The target was the FAD assembly factor SdhE from Gammaproteobacteria: MSEPGPRLRWQCRRGMRELDELLQGFLERGYAQLDESQRLAFERLLGTQDNLLLEYLMGRSVPKDSGTADVVAKIRHAAHS

The starting antibody Fv, numbered sequentially along its heavy (H:) and light (L:) chains, was: VH: EVQLVESGAEVKKPGSSVKVSCKASGYTSSEYFNHWVRQAPGQGLEWMGGIVRGYGDSYYAQKFQGRVTITADESTSTAYMELSSLRSEDTAVYYCARSSFLGPFQIYVWGQGTTVTVSS VL: QSALTQPASVSGSLGQSVTISCTGTSSMFYDYDYFSWYQQHPGKAPNLMIYETPRMSGVSNRFSGSKSGNTASLTISGLQAEDEADYYCSSPYGFYLLVFGGGTKLTVL

Predicted complex (target, then binder):
């Protein structure tokens, strides 16, 4: 079972309260359940500019890449559990 | 408690390069964001860029993209900032600084500053 | 030309309160909740005073921060002579970038 490393934890703090809560909550409740390809997709998603990432995680738009879109859905689902 | 000690003052000619070092003294090898911030005489603080310690990702303000290179040597706990194609307006104090892993954009520790003077 | 706009100077008398503003020039800053404030005395490196509105350890309770919309505010109550300094706000910007405001010189009368 993998735990997120310090670099990944650092990348999940963006300075927007709602975004930080979604990302940090996912690290606690959903990250460990990702397989390797999903973890790579999550890392790619974290490379997204803050305002666009917020739009994805608020459900206002969907990433074009299906892998990152799937991870967005998982993050949003973990927030409602 | 971490202290950041920068290299000494430099006098440079236009068109040359400068490389400022920033050595962390103390006990931690934890991953941090090392920042470089400059301040021209009588002017405000200007963020130049930084590097994620441990992984080595570097980030640059658009104004400095292509002229600044920020690196780190983990074995010596030293970060470096190299600014090329120097102009007189690059005359400034160059601070290295560090944020903690808990607050990547809150600069908690500052070096003493390195004065770089660019003149002919 | 800073993406964060501060007044160039503010002044206040000993014992009174002042507020220094920091306003983002772009709607991008509306969503950032955690501005930071730095104090810089002449000839010295800056010193972090406030992040995410809480005071840093060892900072007087006379310093407080807040944010509403695009504007962060630093309030200093009970002004003392040593509060005379330059003050800078900062914010995250985009993707792991940081920006500073242009700075505010506080004069204590």
């Amino acid at each position: 079972m993998s735990e997120p490393g310090p670099r990944l934890r650092w990348q999940c703090r963006r300075g927007m309260r709602e975004l930080d809560e979604l990302l940090q909550g996912f690290l606690e409740r959903g990250y460990a359940q990702l397989d390797e390809s999903q973890r790579l997709a999550f890392e790619r998603l974290l490379g997204t500019q803050d305002n666009l990432l917020l739009e994805y995680l608020m459900g206002r738009s969907v990433p074009k890449d299906s892998g990152t879109a799937d991870v967005v859905a998982k993050i949003r689902h973990a927030a409602h559990s | 408690e971490v202290q950041l000690v920068e290299s000494g003052a430099e006098v440079k000619k236009p068109g040359s390069s400068v490389k400022v070092s920033c050595k962390a003294s103390g006990y931690t090898s934890s991953e941090y964001f090392n920042h470089w911030v400059r301040q021209a005489p009588g002017q405000g603080l200007e963020w130049m860029g930084g590097i994620v310690r441990g992984y080595g990702d570097s980030y640059y303000a658009q104004k400095f993209q292509g002229r600044v290179t920020i690196t780190a040597d983990e074995s010596t706990s030293t970060a470096y900032m190299e600014l090329s194609s120097l102009r007189s307006e690059d005359t400034a104090v160059y601070y290295c600084a560090r944020s903690s892993f808990l607050g990547p954009f809150q600069i908690y520790v500052w070096g003493q500053g390195t004065t770089v003077t660019v003149s002919s | 030309q800073s993406a964060l706009t501060q007044p160039a100077s503010v002044s206040g008398s000993l014992g009174q309160s002042v507020t220094i503003s920091c306003t983002g020039t772009s709607s991008m800053f509306y969503d950032y909740d955690y501005f930071s404030w730095y104090q810089q005395h002449p000839g010295k490196a800056p010193n972090l005073m406030i992040y995410e509105t809480p005071r840093m350890s060892g900072v007087s309770n006379r310093f407080s921060g807040s944010k509403s919309g695009n504007t962060a505010s630093l309030t200093i109550s009970g002004l003392q002579a040593e509060d005379e300094a330059d003050y800078y706000c900062s914010s995250p910007y985009g993707f792991y970038l940081l920006v500073f405001g242009g700075g505010t010189k506080l004069t204590v009368l």

Every structure and binding effect described here was predicted by computation, and none was measured.

The first mutant combined H:Y59R with L:Y34W and was predicted to bind far worse than the starting design, which remained the baseline. H:Y59, in CDR-H2, had only grazed target Q11, while L:Y34, in CDR-L1, had rested against target G15. The mutant could not be placed reliably on SdhE. Packing against glycine brings a ring close to the backbone, so the larger tryptophan may have lacked room, although the arginine could also have been responsible.

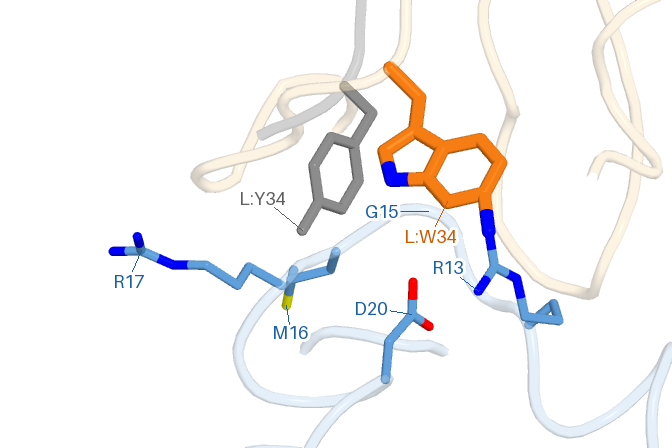
L:Y34W is shown with the old side chain in gray, the new one in orange, and target R13, G15, M16, R17 and D20 in blue. In every panel, a dashed line is a polar contact in that particular model; the text counts only contacts that most of the models share.

The H:E31M and L:Y32L mutant was modelled as binding much less tightly than the baseline. H:E31, in CDR-H1, had lain against target P6. L:Y32 had covered target G15, M16 and D50 and hydrogen bonded to D50. Leucine offers neither a flat ring nor a hydroxyl, and methionine removed a negative charge near an arginine-rich helix of the target. Either could have mattered, but no dependable structure emerged to distinguish them.

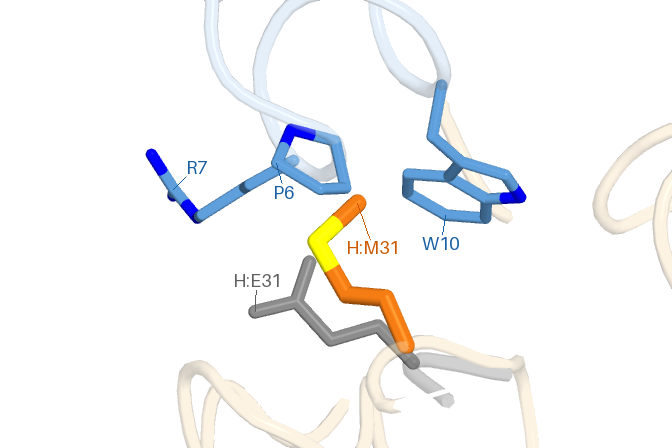
H:E31M is overlaid on the baseline pose beside target P6, R7 and W10.

Carrying H:G103E, L:P92Y and L:Y96L, the binder fell far short of the baseline in predicted binding. In CDR-H3, H:G103 had brushed target R13. In CDR-L3, L:P92 had lightly met target R14 and G15, and L:Y96 had leaned on target W10 and Q11. The new binding geometry was uncertain. Because glycine and proline strongly influence backbone shape, replacing both may have distorted the central loops.

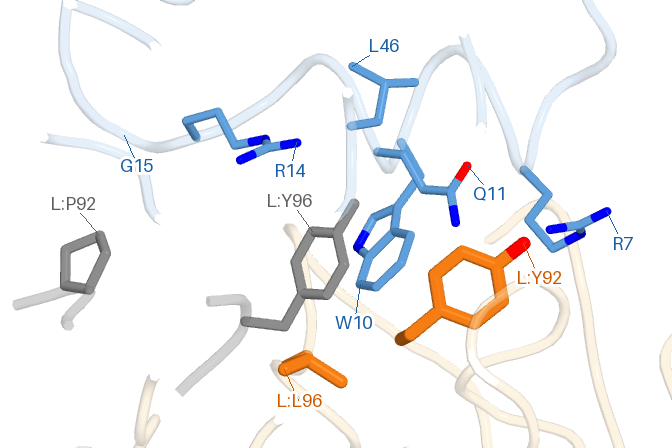
L:Y96L and L:P92Y appear with target W10, Q11, R14 and G15.

Together, H:D57K and L:Y34F made the computed grip on the target much weaker. H:D57 had formed a salt bridge with target R7, so lysine put a positive charge where a negative one had been paired, a plausible source of repulsion. Phenylalanine kept the ring that had met target G15 but lacked its hydroxyl. Without a trustworthy model of the complex, the cost could not be divided between them.

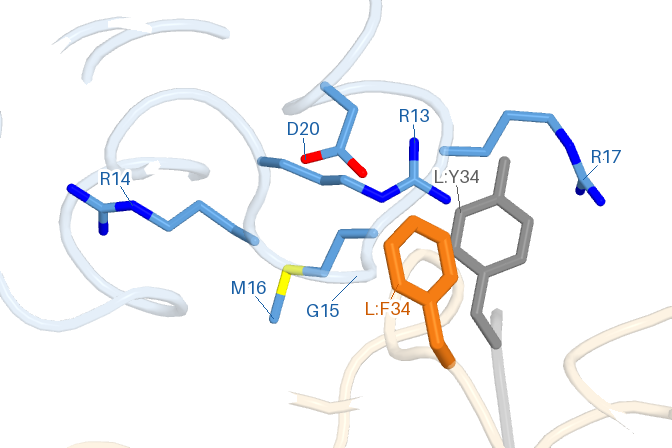
L:Y34F is superimposed on the baseline pose near target G15, M16, R17 and D20.

The L:D31W and L:E52D mutant looked like a step backward in the prediction. L:D31 had sat against target M16 and L54, whereas L:E52, in CDR-L2, had held no lasting contact. A bulky indole may have fitted poorly where the small aspartate lay, even beside hydrophobic residues, but the mutant had no well-defined placement to confirm this.

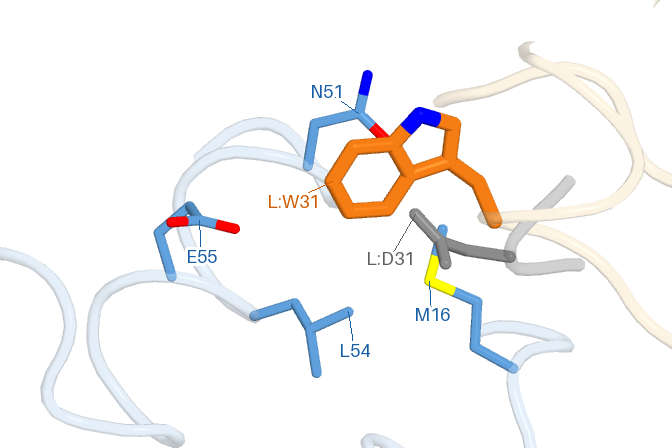
L:D31W is drawn beside target M16, N51, L54 and E55.

With H:G56E and L:Y96P, the Fv was predicted to bind better, and both edits entered the baseline. Position H:56 had no persistent target contact before or after. L:Y96 had packed against target W10 and Q11, and proline only skimmed W10. Its neighbour L:F95, however, now packed against both and gained a backbone hydrogen bond to target D50. Proline may have shaped CDR-L3 to present that phenylalanine, though a contribution from the added glutamate could not be excluded.

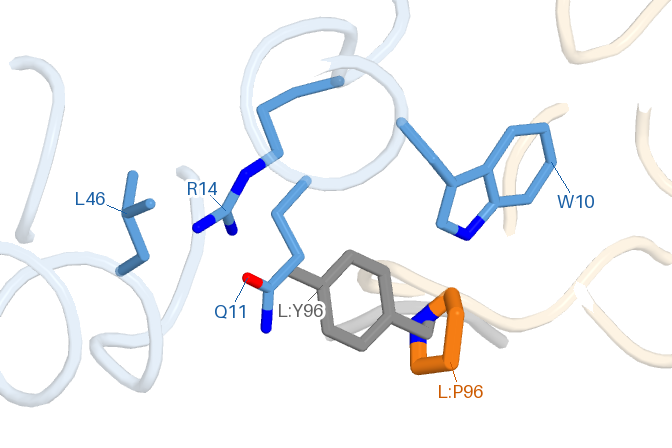
L:Y96P is shown among target W10, Q11, R14 and L46.

The L:D31P and L:Y32F mutant bound more tightly in the model and became the baseline. Proline preserved the contact with target M16, but phenylalanine gave up the tyrosine's hold on target G15, M16 and D50. Nearby, L:Y34 reached target M16 and L:P92 settled against G15, while L:D33 lost its backbone bond to G15. H:Y55 also left target P6. These mixed changes did not readily explain the gain; proline may have helped by stiffening CDR-L1.

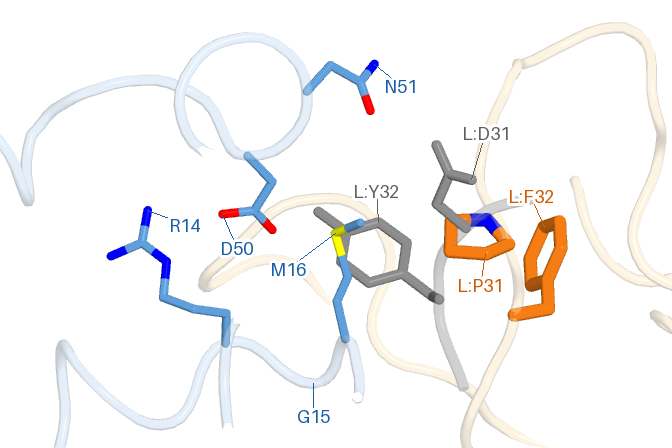
L:Y32F and L:D31P appear beside target G15, M16 and D50.

A binder bearing L:P31I and L:D33I underperformed the baseline by a wide margin in predicted binding. Position L:31 let go of target M16. L:D33 had packed against target R17 and hydrogen bonded to its backbone, whereas isoleucine merely grazed G15 and M16. Although L:Y34 gained a backbone bond to target G15, H:Y59, H:F101 and H:P104 lost their packing on target W10, P6 and R13, respectively. Removing a polar anchor, the proline or both apparently disturbed even the heavy chain's fit.

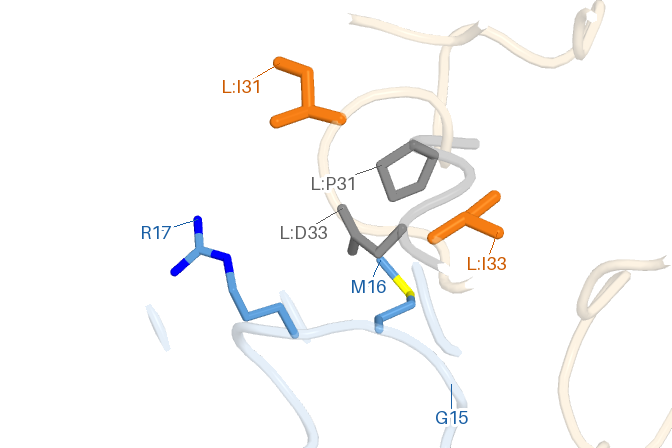
L:D33I and L:P31I are drawn with target G15, M16 and R17.

Introducing L:P31Y and L:F95D left the modelled binder far less sticky toward SdhE. The tyrosine kept target M16, added G15 and D50, and hydrogen bonded to D50. However, L:F95 had packed against target W10, Q11, R13 and R14, with a backbone bond to D50, and aspartate retained none of this. L:D33 also lost its bond to the target R17 backbone. Losing the central ring probably outweighed the gains, which included H:Y55 on target P6 and L:Y30 on target L54.

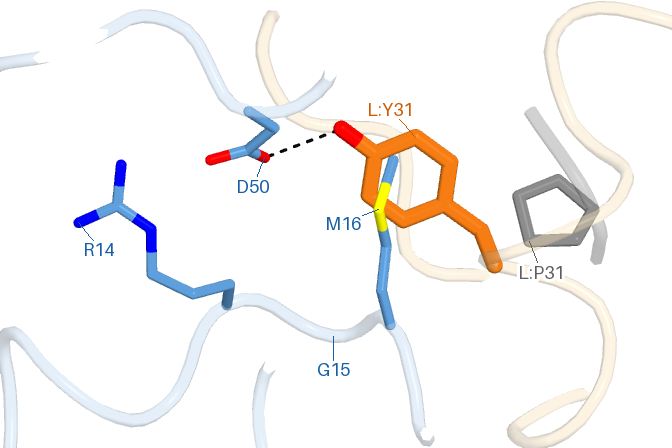
L:P31Y is shown near target R14, G15, M16 and D50, with the baseline binder laid onto the mutant's pose.

The mutant with H:P104D, L:D33S and L:F95E looked like a large setback in computed binding, and its position on the target was unresolved. H:P104 had pressed against target W10 and R13, L:D33 had held target R17, and L:F95 had lain against target W10 and its neighbours. Acids might seem suited to so many arginines, but here they replaced nonpolar packing surfaces, where shielding a charge from water was likely costly.

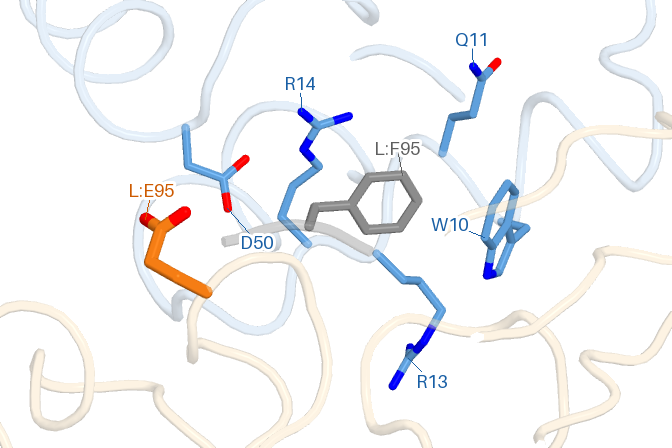
L:F95E is overlaid on the baseline pose among target W10, Q11, R13, R14 and D50.

For H:F101R with L:Y34L, predicted binding was far worse. H:F101 had contacted target P6, R7 and W10 and made a backbone hydrogen bond to R13, while L:Y34 had spanned target G15, M16 and R17. No reliable arrangement was found for the mutant. Both edits removed aromatic surface, and the arginine may also have been repelled by the target's own arginines.

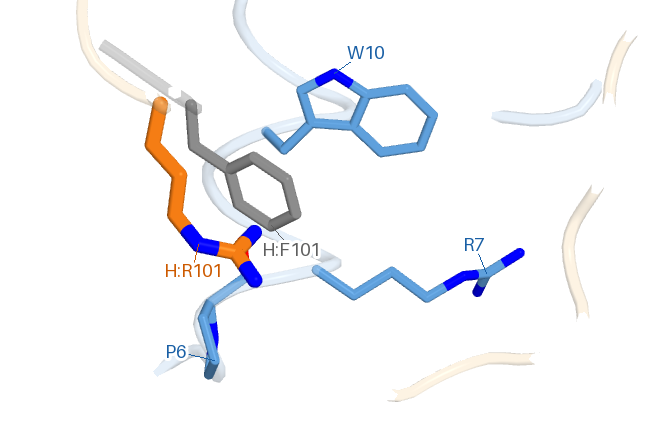
H:F101R is superimposed on the baseline pose beside target P6, R7 and W10.

The H:V52W, H:G103L and L:F32Y mutant was predicted to bind more tightly, and all three edits were carried forward. Valine had reached only target W10, but the broad tryptophan covered P6 and R7 too. The restored L:Y32 regained target G15, M16 and D50, including the D50 hydrogen bond, while H:L103 brushed target R13 as glycine had. Elsewhere, H:F101 met target R9, L:D33 recovered its backbone bond to G15, and L:E52 formed a salt bridge with R13, although L:Y34 left M16 and L:P92 left G15. Fuller coverage of the helix and renewed polar contacts both plausibly helped, but no edit was tested alone.

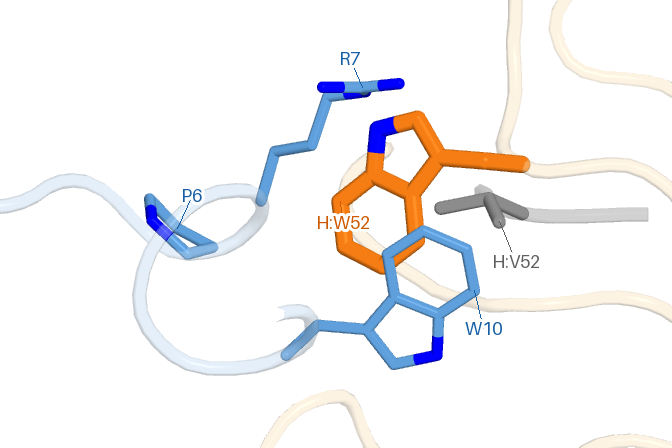
H:V52W is shown with target P6, R7 and W10.

Carrying H:D57E and H:S100D, the binder fell short of the new baseline in computed binding. Glutamate kept the salt bridge to target R7, and the aspartate at H:100 lost only serine's faint contact with target W10. The contacts therefore explained little. The longer acid may have bridged with poorer geometry, or the new charge may have been unwelcome within CDR-H3.

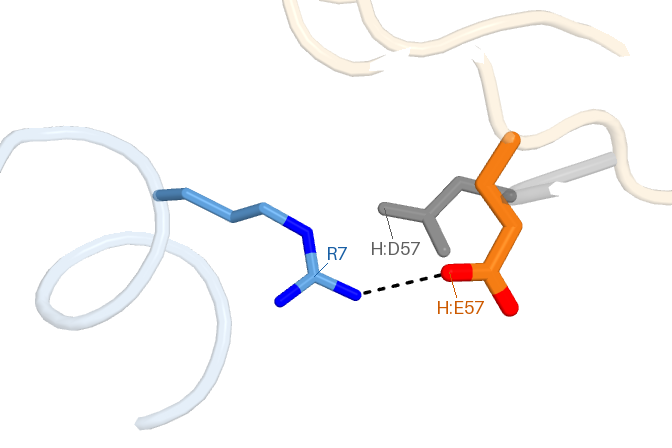
H:D57E is drawn beside target R7.

The edits H:W52D, L:Y32D and L:F95Y greatly weakened the predicted hold on SdhE and left no convincing bound structure. Aspartates replaced the ring covering target P6, R7 and W10 and the ring covering target G15, M16 and D50. The tyrosine added a hydroxyl where L:F95 had fitted against target W10, Q11 and R14. Lost aromatic packing seemed the likeliest cause, so the result said little about that hydroxyl.

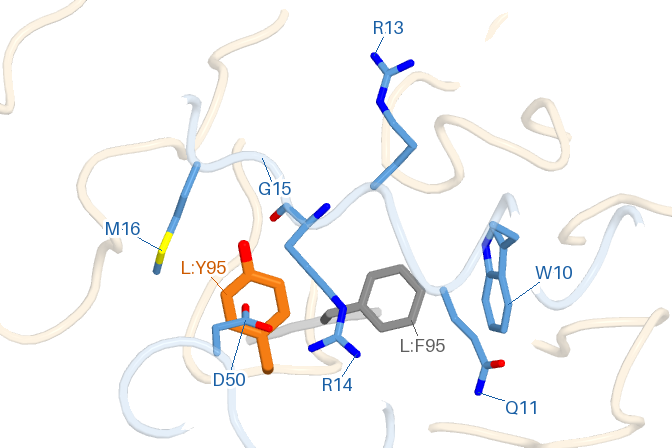
L:F95Y is laid onto the baseline pose near target W10, Q11, R14 and D50.

The H:W52D and H:F101L mutant looked like a long step backward in modelled affinity. The aspartate formed a salt bridge with target R7 and still touched W10, but lacked tryptophan's packing on P6 and R7. Leucine exchanged phenylalanine's contacts with target P6 and R9 for W10. L:P31 also lost target M16, and L:E52 lost its bridge to R13. The new charge pair evidently could not offset these losses.

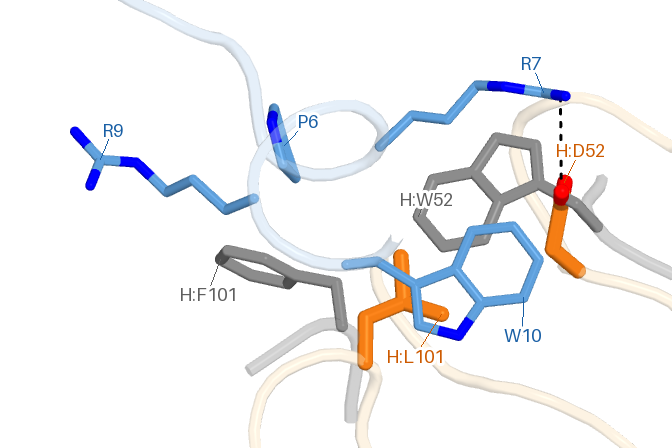
H:W52D and H:F101L appear with target P6, R7, R9 and W10.

With L:D33N and L:G94K, the Fv was predicted to bind far worse and could not be positioned with confidence. L:D33 had hydrogen bonded to the backbones of target G15 and R17, packed against R17 and paired with its charge. Asparagine has a similar shape but cannot form that salt bridge. L:G94 had only skirted target D50, yet lysine there may have crowded or reshaped the loop carrying L:F95.

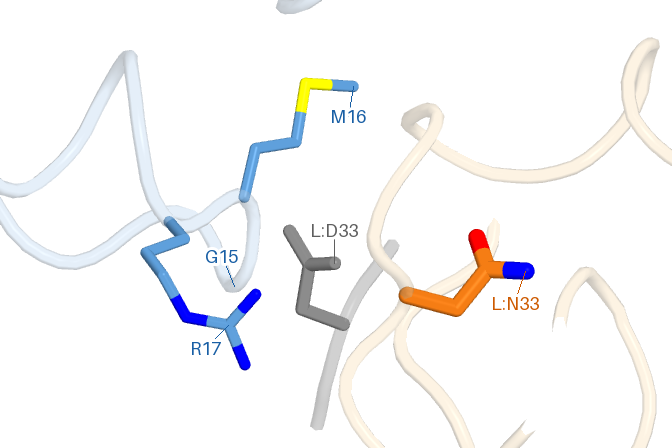
L:D33N is overlaid on the baseline pose beside target G15, M16 and R17.

The H:Y59P and H:F101L mutant was computed to bind less tightly than the baseline. Proline abandoned the tyrosine's contact with target W10, and leucine touched target P6 and W10 instead of P6 and R9. H:W52 also lost target W10, L:Y34 lost its packing on R17, and the bridge from L:E52 to R13 disappeared. A thinner aromatic enclosure around W10 was a plausible cause. That bridge vanished in both mutants containing H:F101L, hinting that the phenylalanine supported it indirectly.

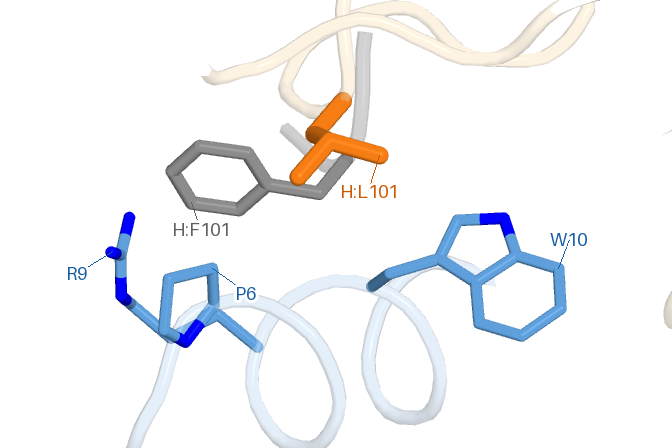
H:F101L is shown next to target P6, R9 and W10.

The best design overall came from the H:V52W, H:G103L and L:F32Y mutant and was predicted to bind far better than the start. It differed from the start by H:V52W, H:G56E, H:G103L, L:D31P and L:Y96P, since L:32 had returned to tyrosine.

Its sequence was: VH: EVQLVESGAEVKKPGSSVKVSCKASGYTSSEYFNHWVRQAPGQGLEWMGGIWRGYEDSYYAQKFQGRVTITADESTSTAYMELSSLRSEDTAVYYCARSSFLLPFQIYVWGQGTTVTVSS VL: QSALTQPASVSGSLGQSVTISCTGTSSMFYPYDYFSWYQQHPGKAPNLMIYETPRMSGVSNRFSGSKSGNTASLTISGLQAEDEADYYCSSPYGFPLLVFGGGTKLTVL

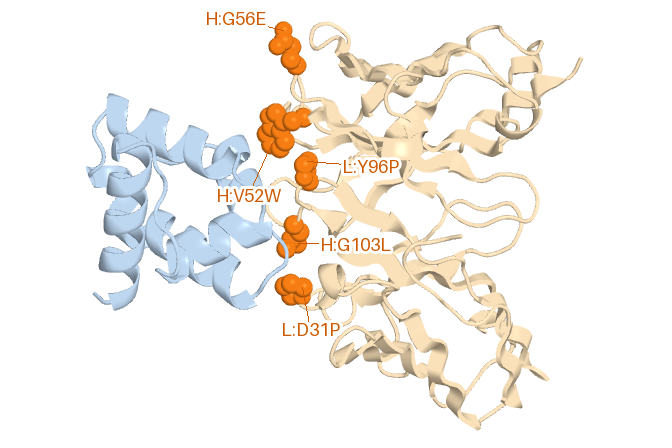
The whole final complex shows the target in pale blue and the binder in pale orange, with side chains that differ from the start as orange spheres.

The predictions favored broad, largely nonpolar coverage of the target helix bearing P6 and W10. This came from the aromatic rings of H:F33, H:W52, H:Y59, H:F101 and L:F95, supported by H:P104 and L:P96. Along target G15 to R17, they favored a CDR-L1 with L:P31, tyrosines at L:32 and L:34, and aspartate at L:33. L:Y32 was not indispensable, since one improved mutant had phenylalanine there. Acids suited sites with a defined arginine partner: H:D57 with target R7, L:D33 with R17, and L:E52 with R13.

The predictions disfavored mutants that put acids in place of packing residues at H:52, H:104 or L:95, removed the charge at L:33, replaced L:Y34, or added positive charge at H:57, H:59, H:101 or L:94. Because every mutant combined edits, these preferences remained inferences. Taken together, they pointed to a binder with rings around target W10, carboxylates facing the surrounding arginines, and loops shaped to keep their backbone hydrogen bonds with target R13, G15 and D50.